# Reading a nanobody interface, one variant at a time

The starting design is a 125-residue nanobody modelled against a largely helical surface of a DUF4254 domain-containing protein from Nocardia.

Target sequence: MLRSAHALAELHARRAELRDPLLLTEIDCRRGELVDDINEWVEQELPQHRNGASLHTESLGAVVDRMARSWVDANQAIDSDGPRSDKTHKHWYHLAELVDGYTDLVIDVAGGRRRLPEQ

Starting binder sequence: AVQLQASGGGFVQPGGSLRLSCAASGFTSSIYAMGWFRQAPGKEREFVSAIIFIFDGTYYADSVKGRFTISRDNSKNTVYLQMNSLRAEDTATYYCAAKTSGYGFPYDEDAVDYWGQGTQVTVSS

Structure prediction before any mutation:
């Protein structure tokens, strides 16, 4: 799962630098494959949920993909506008919200209190 | 109880090297980031370096870039600060810091959730 998350971040970084529609399509297809890999890992490795577990509407792979995009945006803002600009603070705040949501989701799913969508 | 155990400080000549380590224990929440701040006598505490765990992103104060390297051991919740080419102005108490919330940028002191005890680094001939 960690290798797929790092690969998603690398793909988002490359995507931000490219303009060729064919290359962008290939990157997006590869992102889809990595999202599917994460979701497969979840089905195989995470415990059964309890009766009455709340449904989380996004797959874990989709959550990680959004987080990887937000990570790239936050770091690009540091490089372009500096670490104290309003643009940088906005991106890092958004990343922080996604990371907190991911962390809470993983804890609740591992504890059986939440369940993820079936693929 | 949450603990951040810092070690590796000491006395070193200019141009020398030290490696600080910080081991996190007792956490019931996931750690978002760990890092180092330092405080010289009569000065405000300042950011040195941080590593963000989700993607292992590393950040450095301008004054230490190229000389210090932050890293972590994923299996132990332990971070390291390799300090090379030390200078007299690096003399300070070095504090390990941890964030369990994603809010705030890593070098904002006010965003730190947990502080370790300091470890003294003294660079003098």
């Amino acid at each position: 799962m960690l290798r797929s998350a790092h690969a998603l971040a690398e793909l988002h970084a490359r995507r931000a630098e490219l303009r060729d529609p064919l290359l962008l399509t290939e990157i997006d297809c590869r992102r889809g494959e990595l999202v599917d890999d994460i979701n497969e890992w979840v089905e195989q490795e995470l415990p059964q949920h309890r009766n009455g577990a709340s449904l989380h509407t996004e797959s874990l792979g989709a959550v990680v993909d959004r987080m990887a995009r937000s990570w790239v945006d936050a770091n690009q803002a540091i490089d372009s506008d500096g670490p104290r600009s309003d643009k940088t603070h906005k991106h890092w705040y958004h990343l922080a919200e996604l990371v907190d949501g991911y962390t809470d989701l993983v804890i609740d799913v591992a504890g059986g209190r939440r369940r993820l969508p079936e693929q | 109880a949450v603990q951040l155990q810092a070690s590796g400080g000491g006395f070193v000549q200019p141009g020398g090297s030290l490696r600080l380590s910080c081991a996190a224990s007792g956490f019931t929440s996931s750690i978002y980031a760990m890092g180092w701040f330092r405080q010289a006598p009569g000065k405000e505490r300042e950011f040195v370096s941080a590593i963000i765990f989700i993607f292992d992103g590393t950040y450095y104060a301008d004054s230490v870039k190229g000389r210090f390297t932050i890293s972590r051991d994923n299996s132990k919740n332990t971070v390291y600060l390799q300090m090379n080419s030390l200078r007299a102005e690096d003399t300070a108490t070095y504090y390990c810091a941890a964030k369990t919330s994603g809010y705030g940028f890593p070098y904002d002191e006010d965003a730190v959730d947990y502080w370790g005890q300091g470890t003294q680094v003294t660079v003098s001939s």

Numbering is sequential along each chain, without an antibody scheme. In the binder's CDR1, Y32 rests on target V99. In CDR2, I52, I54, F55 and Y59 cover the patch around target M67 and W71. CDR3 stretches from target D100, across Y93 and W92, to the loop at P83.

Every structure and outcome here comes from computation, not from an assay. Each trial alters the parent, the best binder so far, and its substitutions carry forward only if they improve on it.

## Trial 1

Does the variant with Y to D at position 32 and Y to A at position 59 bind worse than the parent?

Prediction: Yes, it is worse. In the parent, Y32 covers target V99, while Y59 lies against target W71, I78 and W92 and hydrogen-bonds to N75. The variant has no reliable placement, plausibly because neither small replacement covers what a ring does.

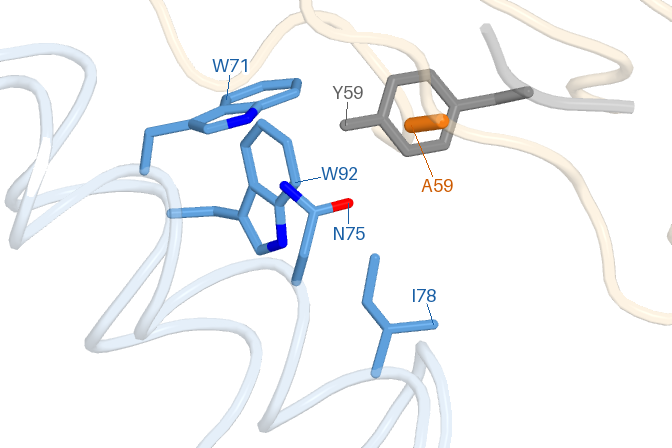
Y to A at position 59 beside target W71, N75, I78 and W92, with the old side chain gray, the new one orange and target residues blue. The close-ups each come from a single predicted structure, whose polar contacts are dashed; only those that persist from model to model count as bonds in the text.

## Trial 2

What is the expected outcome of G to R at position 102 and Y to M at position 107?

Prediction: Probably diminished binding. The parent's G102 backbone hydrogen-bonds to target D100, and its Y107 meets target P83. Methionine gives up a ring suited to stacking on proline, but the variant's position is too uncertain to show which substitution matters.

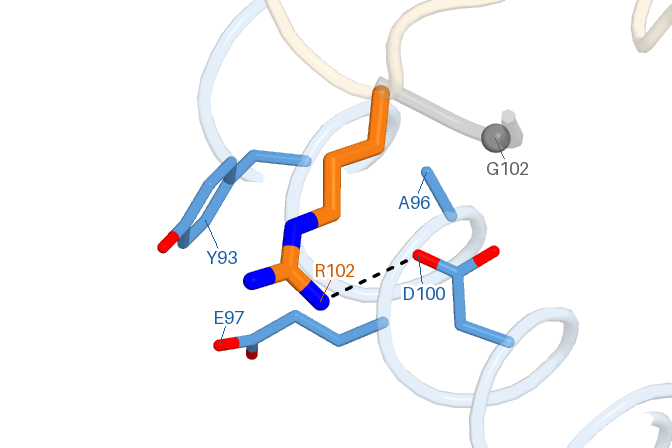
G to R at position 102, near target Y93, A96, E97 and D100.

## Trial 3

Tighter or looser binding after S to I at position 30 and G to R at position 57?

Prediction: Much looser. Binder S30 only grazes target T103 and I107, as binder G57 does target W71. No dependable complex emerges, so these marginal sites may have little room for bulk.

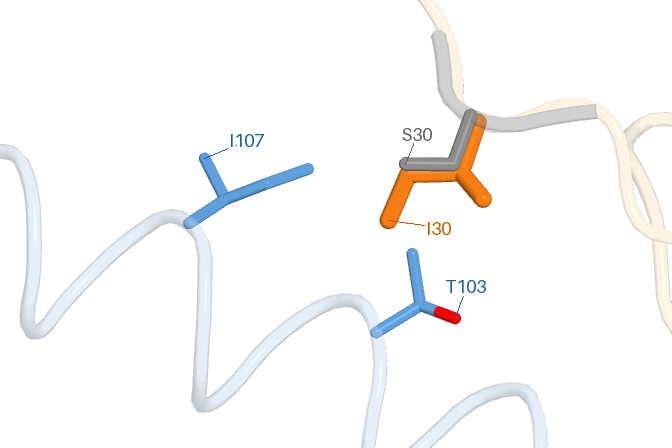
S to I at position 30, overlaid on the parent's pose near target T103 and I107.

## Trial 4

Do Y to D at position 103 and D to S at position 113 make a better or a worse binder?

Prediction: A better binder, which becomes the parent. Binder Y103 presses against target Y93, whereas D103 hardly reaches it. Position 113 makes no lasting target contact before or after. The contacts do not explain the gain.

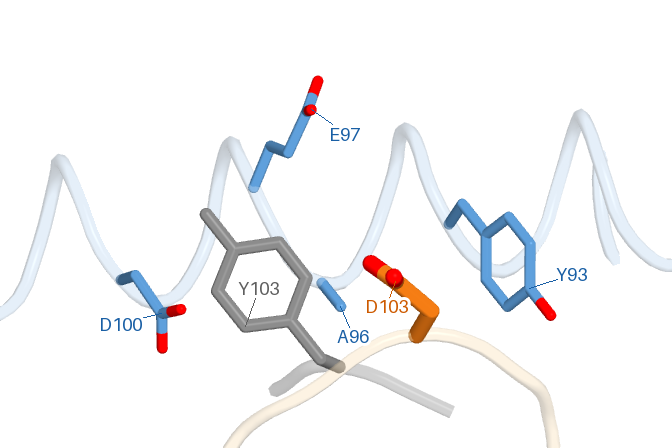
Y to D at position 103, near target Y93, A96, E97 and D100.

## Trial 5

How is the favourability of binding affected by D to Y at position 56 and P to A at position 106?

Prediction: It falls sharply. Binder D56 skims target H6, and binder P106 sits on target W92. The variant cannot be placed with confidence. Losing proline may both uncover the tryptophan and loosen CDR3, though the new tyrosine could also interfere.

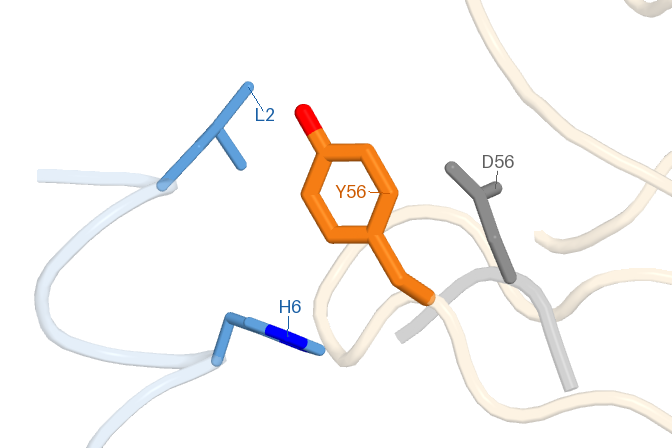
D to Y at position 56, near target L2 and H6.

## Trial 6

Is binding worse than the parent's with Y to H at position 59 and F to M at position 105?

Prediction: Yes, it is worse. Binder H59 touches target W71 and W92 but lacks tyrosine's contact with I78 and hydrogen bond to N75. Binder M105 keeps target H89 and W92 while trading P83 for T88.

Elsewhere, binder Y107 gains a hydrogen bond to the target's P83 backbone, and binder F55 loses target A9. Histidine's shorter reach may contribute to the net loss.

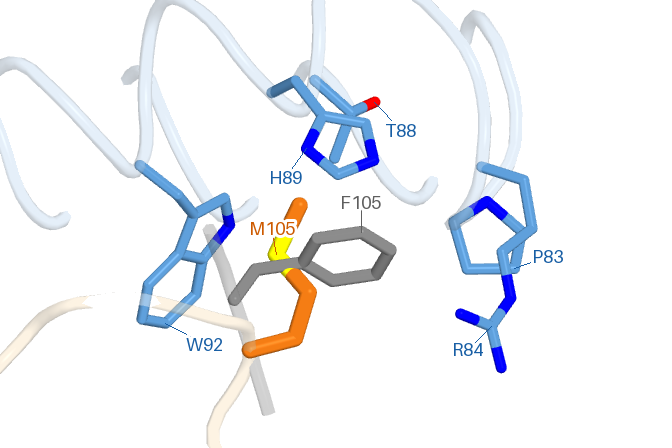
F to M at position 105, near target P83, T88, H89 and W92.

## Trial 7

What should follow from S to R at position 101 and Y to E at position 107?

Prediction: Probably greatly diminished binding. The parent's S101 brushes target D100, and its Y107 leans on target P83. Arginine could in principle pair with that aspartate, but no convincing arrangement appears. Glutamate is likely a poor substitute for a ring against proline.

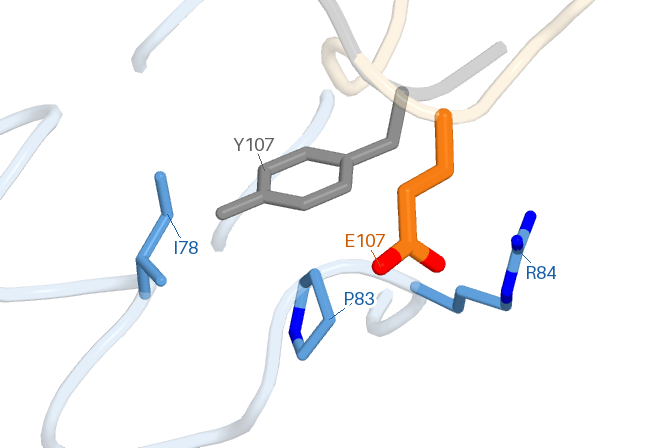
Y to E at position 107, overlaid on the parent's pose near target I78, P83 and R84.

## Trial 8

Tighter or looser after D to R at position 56 and F to W at position 105?

Prediction: Far looser. Binder F105 nestles among target P83, H89 and W92, while binder D56 lightly touches target H6. The variant's placement is unresolved. Tryptophan may be too large for that niche, or the charge reversal may be unwelcome.

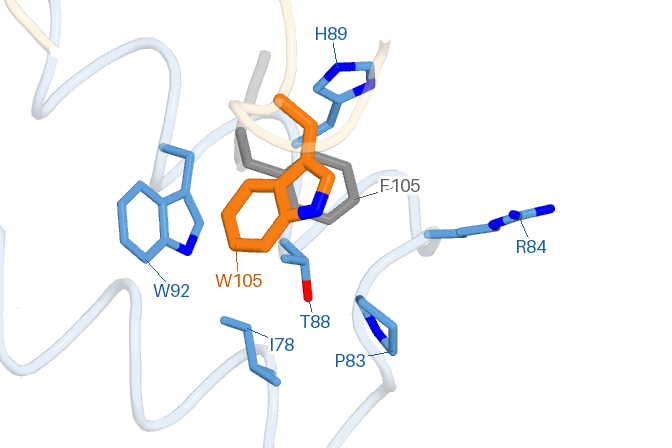
F to W at position 105, near target P83, H89 and W92.

## Trial 9

Is the binder better or worse with G to R at position 104 and F to Y at position 105?

Prediction: A worse binder. Its Y105 keeps phenylalanine's contacts with target P83, H89 and W92 and adds a hydrogen bond to the P83 backbone. Its R104 finds no steady partner, where glycine grazes target W92 and Y93. The loop may need glycine's flexibility, or burying the hydroxyl may cost more than its bond repays.

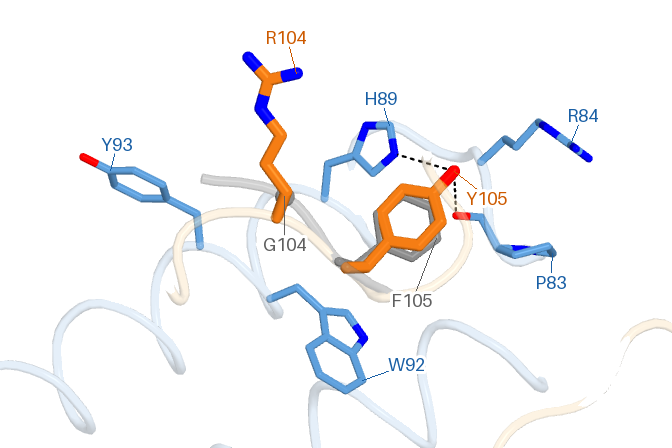
G to R at position 104 and F to Y at position 105, near target P83, H89, W92 and Y93.

## Trial 10

How does binding favourability respond to Y to L at position 32 and F to Y at position 105?

Prediction: It drops steeply. The parent's Y32 meets target V99, and its F105 meets target P83, H89 and W92. This variant has no trustworthy pose. Because Y105 keeps those contacts in trial 9, suspicion falls on leucine, although it is not tested alone.

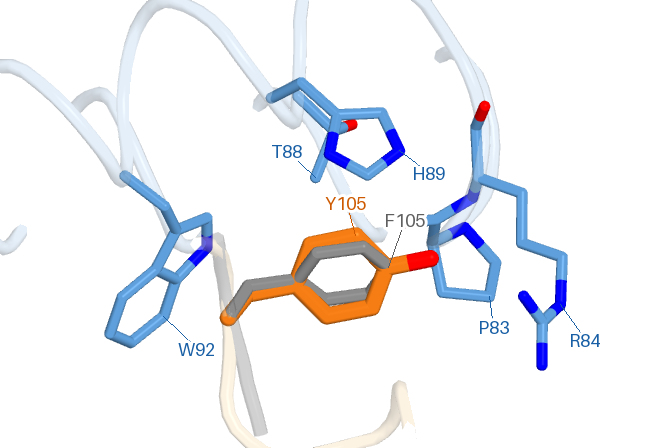
F to Y at position 105, near target P83, H89 and W92.

## Trial 11

Does the variant with F to E at position 55 and Y to S at position 59 bind worse than the parent?

Prediction: Yes, far worse. Binder F55 spans target A5, H6, A9, M67, A68 and W71, while binder Y59 engages target N75, I78 and W92. No clear binding mode remains. Glutamate would bring charge into a mostly nonpolar pocket, and serine is probably too short to replace tyrosine.

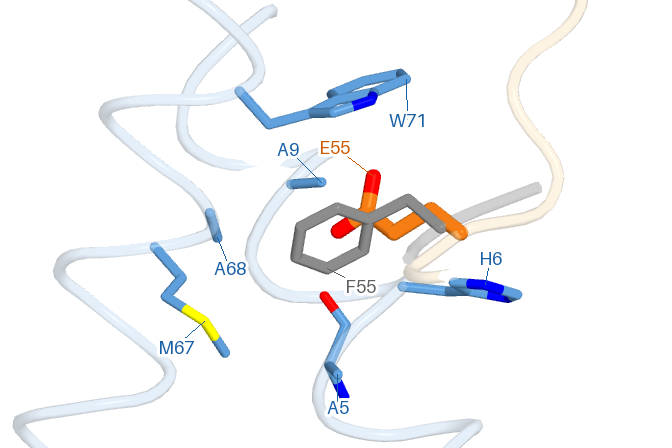
F to E at position 55, overlaid on the parent's pose near target A5, M67, A68 and W71.

## Trial 12

What is the expected outcome of D to L at position 56 and Y to E at position 59?

Prediction: Probably much weaker binding. Binder D56 sits at the fringe by target H6, while binder Y59 combines a hydrogen bond to target N75 with packing against I78 and W92. The new contacts are uncertain, but glutamate seems ill suited to those two hydrophobic neighbours.

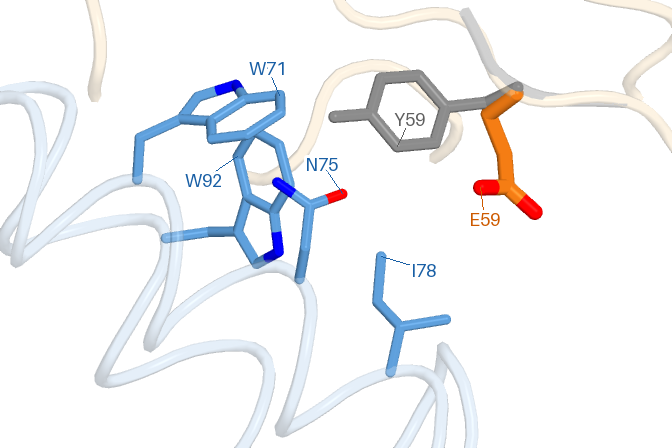
Y to E at position 59, overlaid on the parent's pose near target W71, N75, I78 and W92.

## Trial 13

Tighter or looser after I to M at position 54 and F to L at position 105?

Prediction: Much looser. In this parent, I54 only skims target M67 and W71, while F105 fits against target P83, H89 and W92. Both replacements are hydrophobic, yet no reliable fit emerges, suggesting that shape matters too.

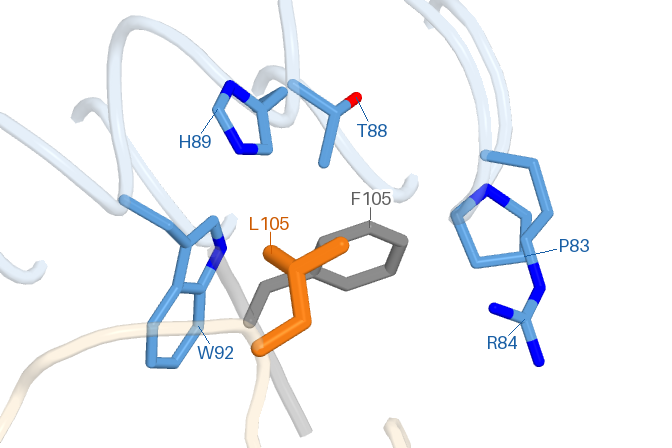
F to L at position 105, near target P83, H89 and W92.

## Trial 14

Would G to R at position 57 and Y to R at position 59 give a better or a worse binder?

Prediction: A far worse binder. The parent's G57 just reaches target W71, and its Y59 lies along target N75, I78 and W92. The variant's orientation is uncertain. Two long, positive side chains may crowd this largely hydrophobic patch.

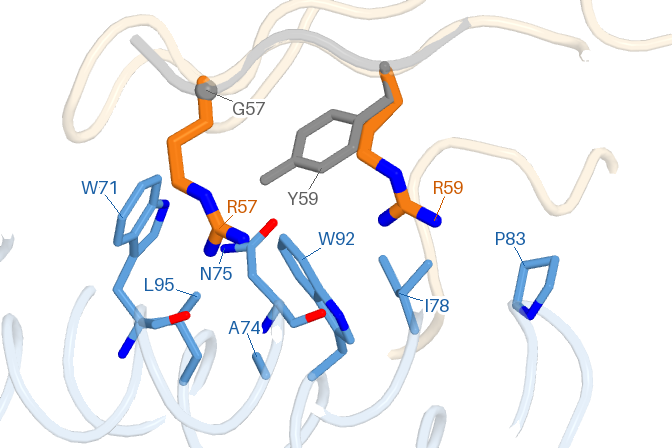
G to R at position 57 and Y to R at position 59, overlaid on the parent's pose near target W71, N75, I78 and W92.

## Trial 15

How is the favourability of binding affected by G to L at position 102 and D to Y at position 103?

Prediction: It rises sharply, and this variant becomes the parent. Where binder G102 scarcely meets target A96, L102 packs against A96 and V99 and forms a backbone hydrogen bond to target W92. The restored Y103 covers target Y93, A96 and E97, whereas aspartate only grazes Y93.

Binder Y32 also gains a hydrogen bond to target T103, and the binder's G104 backbone gains one to target W92, while binder F105 loses target P83. Together, the larger side chains appear to seat CDR3 more fully along the helix.

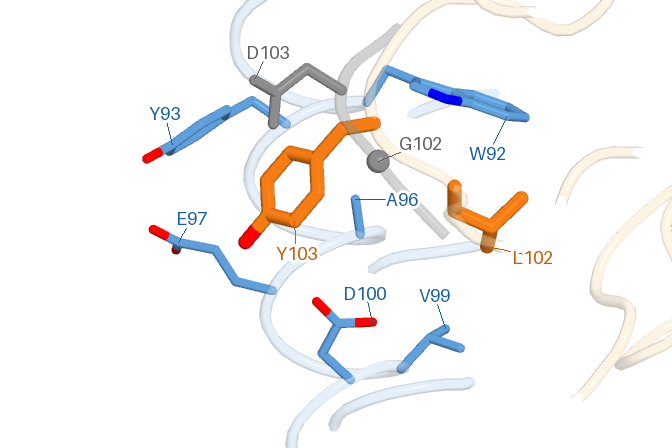
G to L at position 102 and D to Y at position 103, with the earlier binder overlaid on the variant's pose near target W92, Y93, A96, E97 and V99.

## Trial 16

Is binding worse than the parent's with Y to K at position 59 and Y to R at position 107?

Prediction: Yes, much worse. Binder Y59 contacts target W71, N75 and W92. Binder Y107 rests on target P83 and R84 and hydrogen-bonds to the P83 backbone. The variant lacks a credible pose, perhaps because both rings are gone and arginine would face the like charge of target R84.

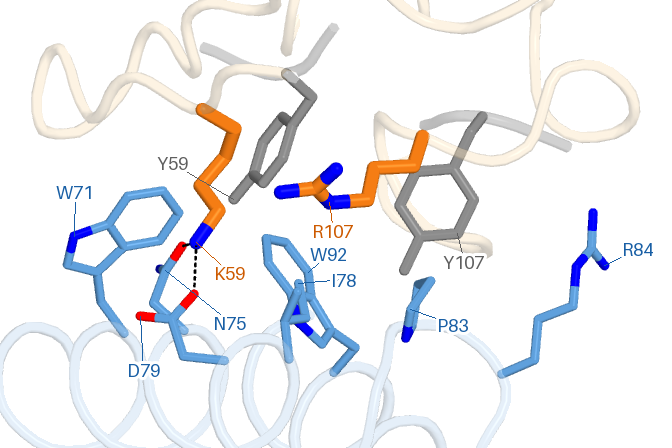
Y to K at position 59 and Y to R at position 107, near target W71, N75, P83, R84 and W92.

## Trial 17

What should follow from Y to Q at position 32 and D to G at position 56?

Prediction: Probably diminished binding. Binder Q32 keeps the contact with target V99 and the hydrogen bond to target T103, and adds a bond to D100, but loses tyrosine's packing against T103. Binder position 56 brushes target H6 either way. The extra bond may not offset the lost ring, or glycine may make CDR2 too flexible.

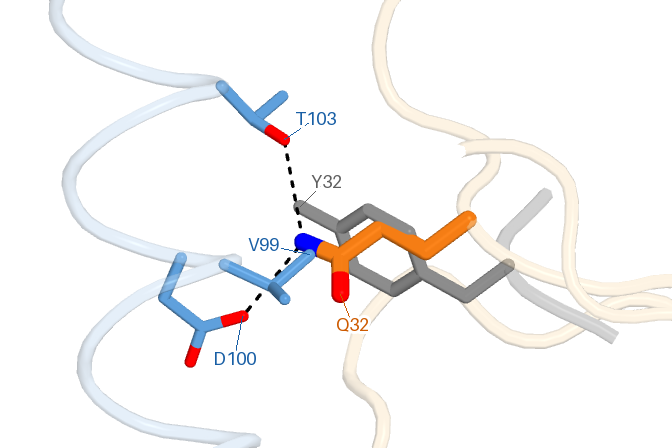
Y to Q at position 32, near target V99, D100 and T103.

## The best design and what the target wants

The best design comes from trial 15 and is predicted to bind far better than the start, with moderate confidence in its modelled interface. Its net substitutions are G to L at position 102 and D to S at position 113.

Final binder sequence: AVQLQASGGGFVQPGGSLRLSCAASGFTSSIYAMGWFRQAPGKEREFVSAIIFIFDGTYYADSVKGRFTISRDNSKNTVYLQMNSLRAEDTATYYCAAKTSLYGFPYDEDAVSYWGQGTQVTVSS

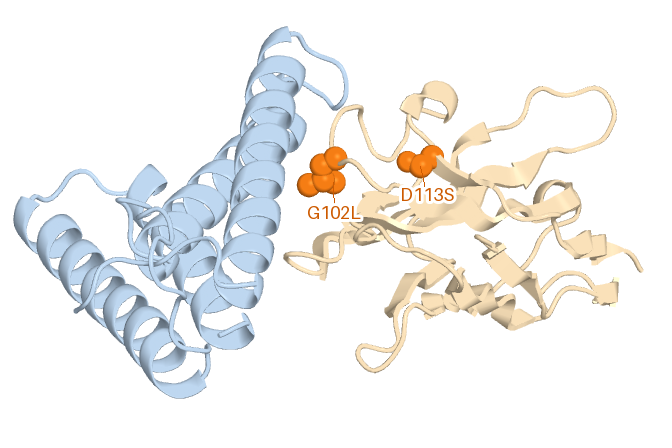
The whole final complex, with the target pale blue, the binder pale orange and side chains that differ from the start as orange spheres.

The predictions favor aromatic and hydrophobic coverage around target W71 and W92, both touched by binder I52. In CDR2, F55 fills the pocket by target M67 and A68, and Y59 offers both a ring and a hydrogen bond to target N75. In CDR1, Y32 does similar work at target V99 and T103.

In CDR3, they favor L102 with Y103 along the helix around target A96, a small G104, and F105 and P106 against target W92. Binder Y107 covers the loop at target P83, and binder D108 forms a salt bridge with target R84.

They disfavor charged or smaller replacements for the rings at binder positions 32, 55, 59 and 107, even similar replacements for F105, and arginine at position 57 or 104. Every variant that alters binder D56 also fares worse, despite its slight contact. Because all substitutions come in pairs, these single-position preferences remain inferences.